Student: What surface does the nanobody cover on this target, a CdiI immunity protein domain-containing protein from Curtobacterium?

Target sequence: MEKFAAGVPSFANLMGGAFNQDWRDEWDTAAEVVTSVLGERTDQLRNLLKDLRRIVRVRSDDDIDSLLFSLGSGFSPETDWGMSPKGWVQDLEVRLERELVARGDA

Starting nanobody: QVQLVESGGALVQPGGSLRLSCAASGFTISLYVMRWYRQAPGKEREWVAGMGLDESSTSYEDSVKGRFTISRDDARNTVYLQMNSLKPEDTAVYYCNVPEFDKYWGQGTQVTVSS

Here is the predicted structure of the unmutated complex.
């Protein structure tokens, strides 16, 4: 568990940071957090995308749920996004890819 | 003004099929994750299915996998839930929703599976 968290540092920062256990104190919706992420610097988006691709390649839904819990996240993919854990990671991946293309950084 | 209207709920026999519709106005459905939830009497609302921005990116709760299919018609700005092999446990009010308005819930549409 911790070994995989170390391999996805940008994802860990997102889930333990903006999406921490009290994230709804700062954010009205999960979509607001995602919008904030999509506004970050290009290098930050690339680092997160790299982490998401690693997660999709090697983790099941149950493994992603366990990772979210271990990172101190209060975000639930099913409840807060309406997708399976892996489906949510893949949806975020699509959003980052589209944003990078729009910036000319595909 | 954003609006989501669910329809198509009915009384059906076990093993039957039903297609629910979620008609959206005030926004373009292809730019949002579209999702279905259901709530049975005395239970908390539970996630059923979701469709990401990529139409082929779909997810399902385990108990409905292989039986339910989420789809969308961008021209009609409408999301569907095709429900096959219905079971009494599928009896619930079904709601569609998007993450951007996660506290907004319409009236839903009642599905009752009973002989």
């Amino acid at each position: 568990m911790e070994k995989f968290a170390a391999g996805v540092p940008s994802f860990a920062n997102l889930m333990g940071g903006a999406f921490n256990q009290d994230w709804r104190d700062e954010w009205d919706t999960a979509a607001e957090v995602v919008t904030s992420v999509l506004g970050e610097r290009t290098d930050q988006l690339r680092n997160l995308l790299k982490d998401l691709r690693r997660i999709v390649r090697v983790r099941s839904d149950d493994d992603i749920d366990s990772l979210l819990f271990s990172l101190g996240s209060g975000f639930s993919p099913e409840t807060d996004w309406g997708m399976s854990p892996k489906g949510w990671v893949q949806d975020l991946e699509v959003r980052l890819e589209r944003e990078l293309v729009a910036r000319g950084d595909a | 003004q954003v609006q989501l209207v669910e329809s198509g709920g009915a009384l059906v026999q076990p093993g039957g099929s039903l297609r629910l519709s979620c008609a959206a106005s005030g926004f373009t459905i292809s730019l949002y994750v579209m999702r279905w939830y259901r709530q049975a009497p005395g239970k908390e609302r539970e996630w059923v299915a979701g469709m990401g921005l990529d139409e082929s990116s779909t997810s399902y709760e385990d108990s409905v996998k292989g039986r339910f299919t989420i789809s969308r018609d961008d021209a009609r700005n409408t999301v569907y839930l095709q429900m096959n092999s219905l079971k009494p446990e599928d009896t619930a009010v079904y709601y569609c929703n998007v993450p951007e308005f996660d506290k907004y819930w319409g009236q839903g549409t009642q599905v009752t599976v009973s002989s």

Tutor: It covers the helical and loop residues from E78 to R98 of the target, plus a patch around D28, T29 and A31. The structures are computed, and every statement about binding is a prediction from a modeled interface, not a measurement. Numbering runs sequentially along each chain, without an antibody scheme.

Student: The substitutions are all in the binder. What does D54->T in CDR2 do?

Tutor: Predicted binding is essentially unchanged. D54 only grazes target V94 and R98, and threonine makes no lasting contact, so little seems at stake. The starting design remains the running best.

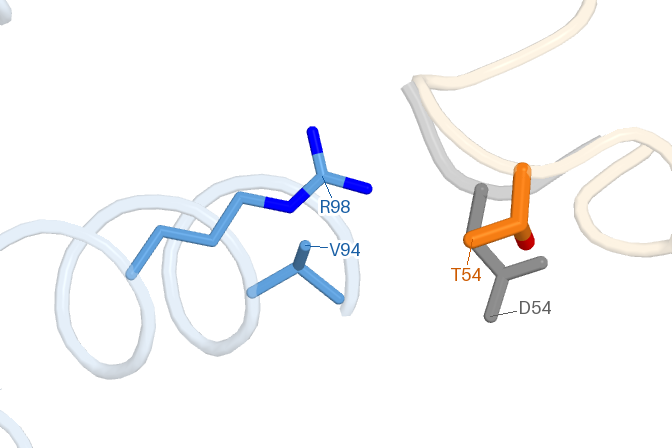
D54->T beside target V94 and R98, with the old side chain gray, the new one orange and target residues blue. Here and below, any dashes link polar atoms that lie close in one sampled model; the text follows the consensus of the predictions, so the two can differ.

Student: And E100->D in CDR3?

Tutor: That is expected to hurt. The shorter acid still rests against target A31 and adds a salt bridge to R95. However, binder L53 loses its hold on D91 and R95, and binder S59 loses a hydrogen bond to S84. Those losses may outweigh the new charge pair, and the candidate is dropped.

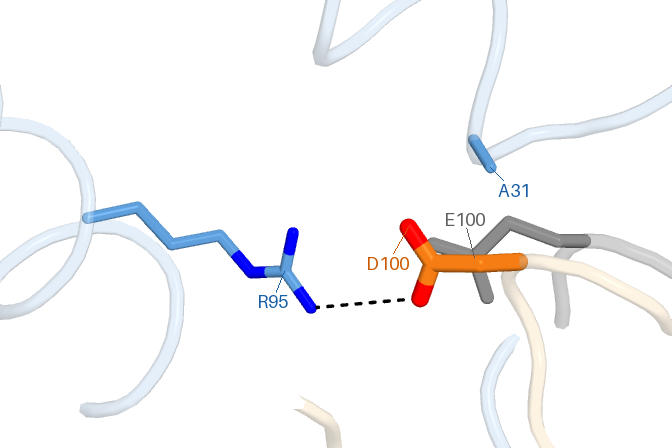
E100->D with target A31 and R95.

Student: What about S59->R in CDR2 with P99->V in CDR3?

Tutor: Predicted affinity falls sharply, and the model finds no reliable binding arrangement. In the running best, S59 lies against target M83 and hydrogen-bonds to S84, while P99 rests on W81. Either substitution could be responsible, and neither is kept.

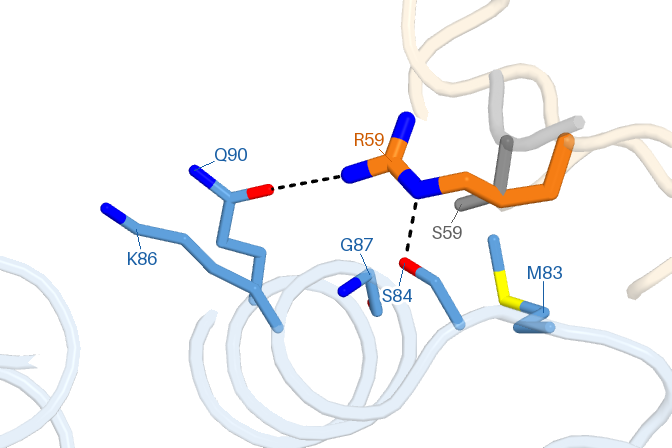
S59->R with target M83, S84, K86, G87 and Q90.

Student: How does V33->T in CDR1 fare together with D54->T?

Tutor: The pair is expected to enhance affinity and becomes the running best. V33 sits against target W81 and M83. Threonine, similar in size, keeps the M83 contact and offers a hydroxyl that hydrogen-bonds to D91. Binder L53 also settles against D91, although backbone bonds to target E78 and D80 are lost. T54 again has no stable contact and makes little difference alone, so T33 is the likelier cause.

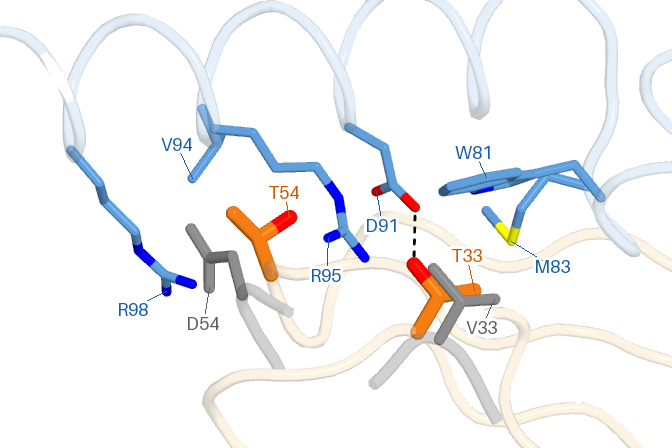
V33->T and D54->T with target W81, M83, D91, V94, R95 and R98.

Student: What happens with M51->Y in CDR2?

Tutor: Predicted binding is improved, and Y51 joins the running best. Methionine and tyrosine both just brush target M83, so the contacts do not explain the gain.

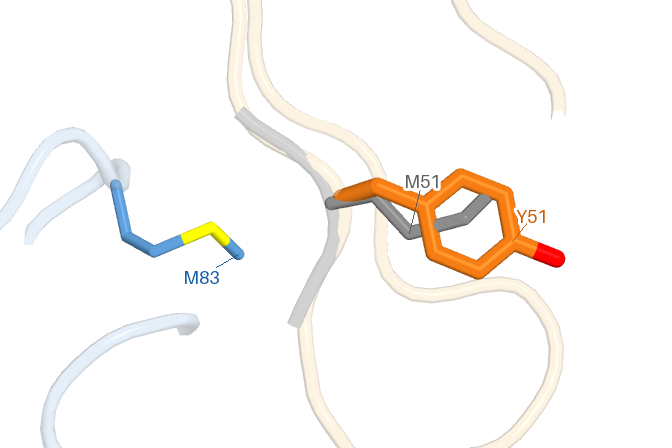
M51->Y beside target M83.

Student: And E100->Y?

Tutor: It is expected to hurt badly, with no dependable model of the complex. In the running best, E100 touches target A31 and forms a salt bridge with R95. A bulky, neutral ring cannot supply that charge pair and may not fit. Since aspartate also does worse, length probably matters alongside charge, and glutamate stays.

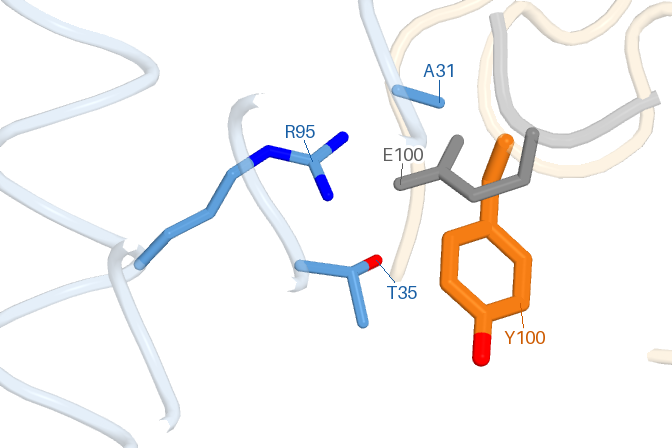
E100->Y overlaid on the earlier design's pose, with target A31, T35 and R95.

Student: What does S59->V do?

Tutor: Predicted affinity drops steeply, so serine stays. Valine still lies against target M83 and S84, but the hydrogen bonds to S84 disappear. Binder R35, Y37 and W47 also lose contacts with target G82, T79 and E78, respectively. The small hydroxyl side chain seems to help seat this whole face.

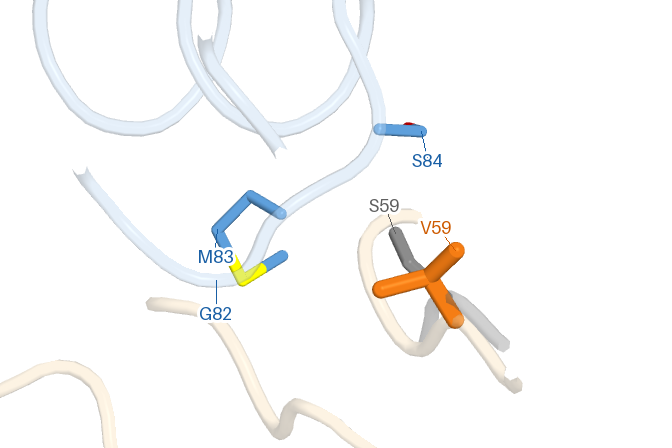
S59->V with target G82, M83 and S84.

Student: What about Y51->V with S59->Y?

Tutor: Together they are expected to reduce affinity greatly, and no convincing complex emerges. They replace both the tyrosine near target M83 and the serine bonded to S84. A large ring at 59 may crowd that loop, but the effects cannot be separated. The candidate is set aside.

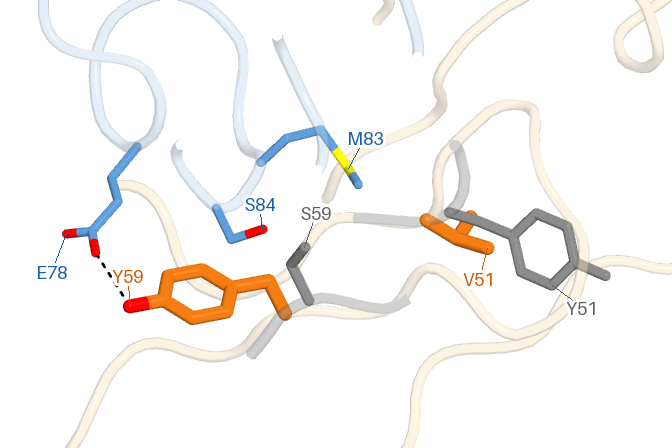
Y51->V and S59->Y with target E78, M83 and S84.

Student: How does Y51->W compare?

Tutor: Predicted binding is reduced, and tyrosine stays. Tryptophan skims target M83 just as tyrosine does, so the contacts give no reason. Adding aromatic bulk here is evidently no general route to improvement.

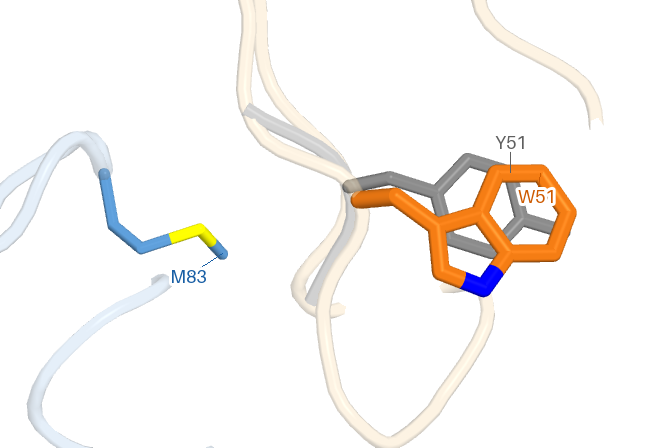
Y51->W beside target M83.

Student: And T33->F with S59->W?

Tutor: Predicted affinity falls a long way, and the binder has no trustworthy placement. The hydroxyls that bond to target D91 and S84 give way to large rings. Lost bonds or crowding at either site could explain it, and neither substitution is retained.

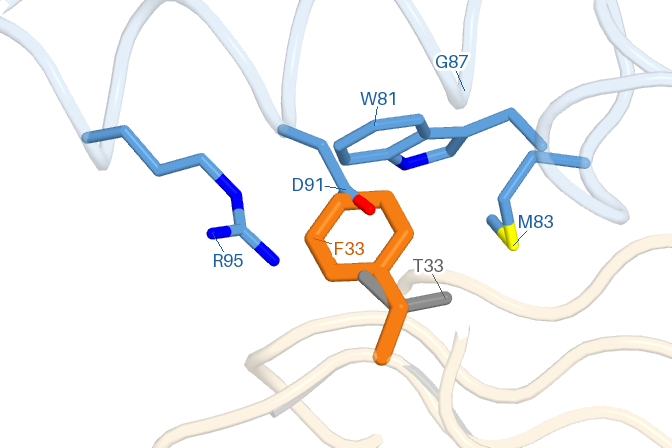
T33->F overlaid on the earlier design's pose, with target W81, M83, G87, D91 and R95.

Student: What comes of T33->K with Y51->I?

Tutor: This candidate is expected to hurt severely and is discarded, as its docking is uncertain. Lysine could in principle pair with target D91, but it may be too long for threonine's place against M83. The loss of Y51, also near M83, may contribute.

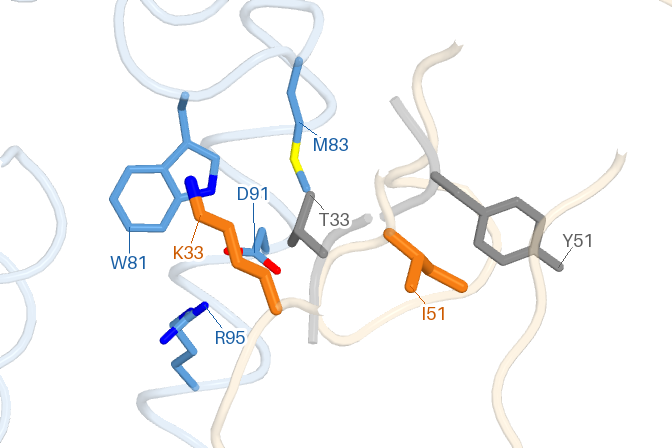
T33->K and Y51->I with target W81, M83, D91 and R95.

Student: What about G50->V and L53->Q, both in CDR2?

Tutor: Predicted binding is much reduced, with no credible complex, so both are rejected. G50 lies at the edge of target G82 and M83, where a side chain might intrude. L53 presses against D91, V94 and R95, where polar glutamine might fit less well. Neither explanation is isolated here.

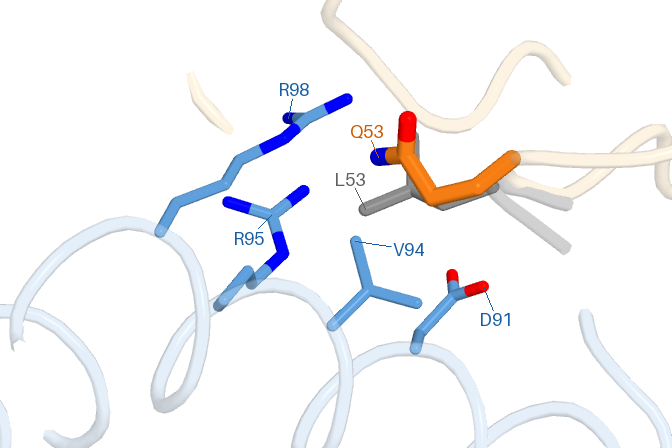
L53->Q overlaid on the earlier design's pose, with target D91, V94, R95 and R98.

Student: And P99->L?

Tutor: Predicted affinity holds about level. Leucine rests on target W81 as proline does, and nearby contacts are traded. For example, binder T33 gains a hydrogen bond to R95 but leaves M83, and the backbone bond to target R98 passes from binder L31 to S30. The running best keeps proline.

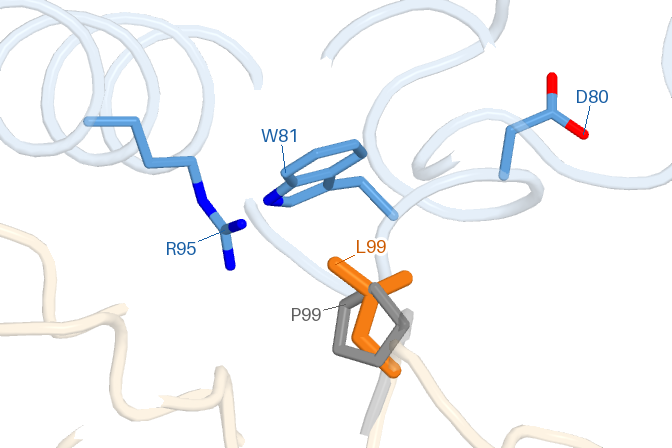
P99->L with target D80, W81 and R95.

Student: How do G50->S and G52->S in CDR2 fare?

Tutor: They are expected to reduce affinity heavily, and the model cannot place the binder with confidence. G50 lightly touches target G82 and M83, and G52 lightly touches M83 and D91. One or both may need glycine's small size or backbone freedom, so both glycines stay.

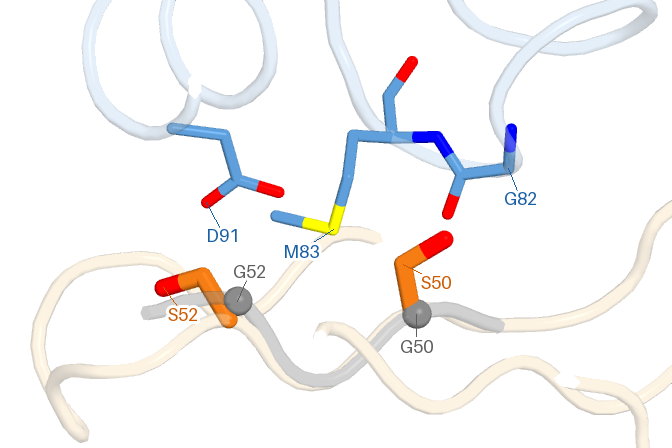
G50->S and G52->S overlaid on the earlier design's pose, with target G82, M83 and D91.

Student: What about T33->Y with S57->I in CDR2?

Tutor: Predicted binding is far weaker, with no settled arrangement, and the pair is dropped. S57 only grazes target M83, G87 and Q90, whereas T33 fits against M83 and bonds to D91. Crowding by tyrosine is plausible, but every large residue at 33 comes with another substitution, so that remains an inference.

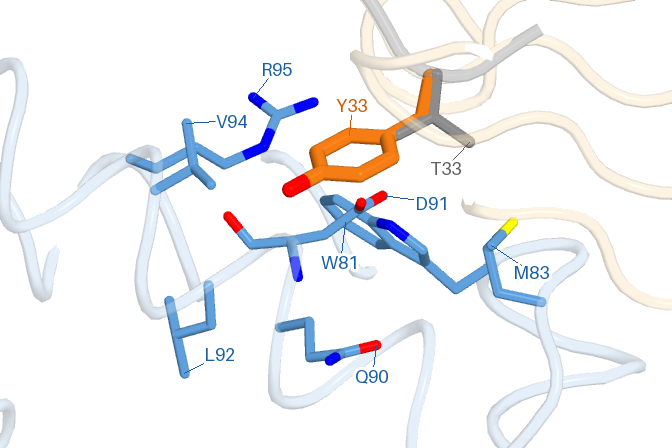
T33->Y overlaid on the earlier design's pose, with target W81, M83, Q90, D91, L92, V94 and R95.

Student: What does P99->N do?

Tutor: Predicted affinity falls markedly, so proline stays. Asparagine gives up the close fit against target W81, only brushing it along with T29, A31 and R95. Binder T33 and L53 gain contacts, but L31 loses its bond to R98 and S59 loses one to S84. Since leucine is tolerated, W81 appears to favor a nonpolar partner.

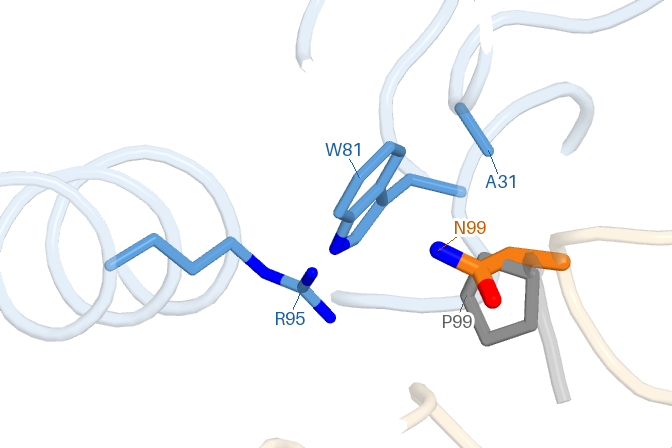
P99->N with target A31, W81 and R95.

Student: And S57->V?

Tutor: It is expected to help, and it enters the running best. Like serine, valine makes only light contact with target M83, G87 and Q90. Elsewhere, binder R35 now lies against W81 and Y37 regains its hydrogen bond to the E78 backbone, so the benefit may come from slightly different seating.

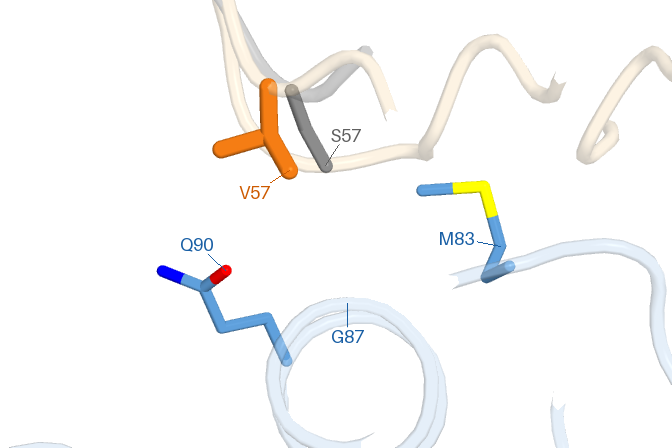
S57->V with target M83, G87 and Q90.

Student: What happens with L53->G?

Tutor: Predicted binding is greatly reduced, no reliable complex forms in the model, and leucine stays. L53 bonds to target D91 through its backbone and lays its side chain against D91, V94 and R95. Glycine removes that side chain and may also loosen the loop.

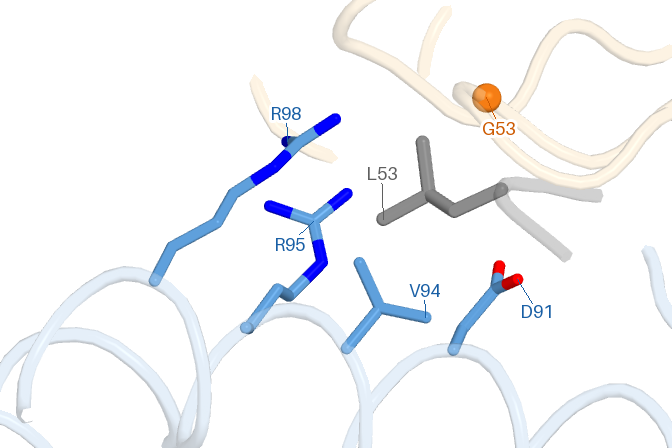
L53->G overlaid on the earlier design's pose, with target D91, V94, R95 and R98.

Student: Which design is best overall?

Tutor: The one carrying V33->T, M51->Y, D54->T and S57->V. Its predicted binding is far better than the starting design's, and its interface is modeled with confidence.

Final sequence: QVQLVESGGALVQPGGSLRLSCAASGFTISLYTMRWYRQAPGKEREWVAGYGLTESVTSYEDSVKGRFTISRDDARNTVYLQMNSLKPEDTAVYYCNVPEFDKYWGQGTQVTVSS

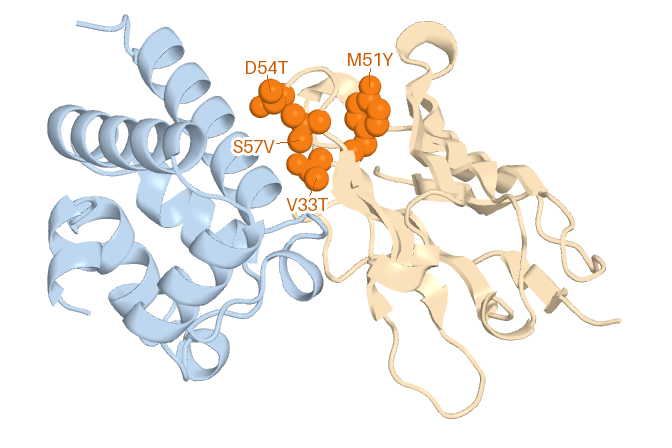
The whole final complex, with the target pale blue, the binder pale orange and side chains that differ from the start as orange spheres.

Student: So what does this target want from a binder?

Tutor: The predictions favor small hydroxyl side chains at binder positions 33 and 59: threonine toward target D91 and serine toward S84, both resting against M83. They favor leucine at 53 against D91, V94 and R95, nonpolar proline or leucine at 99 against W81, and glutamate at 100 to pair with R95. Tyrosine at 51 and valine at 57 are favored despite scant direct contact, while 54 appears to matter little.

Binder R35, Y37 and W47 grip the target's E78 to M83 stretch, largely through backbone hydrogen bonds and packing, and K103 pairs with target D28, though no candidate varies these.

The predictions disfavor valine at 59, glycine at 53, asparagine at 99, aspartate or tyrosine at 100, and tryptophan at 51. On the less certain evidence of paired substitutions, they also argue against large residues at 33 and 59 and against replacing the glycines at 50 and 52.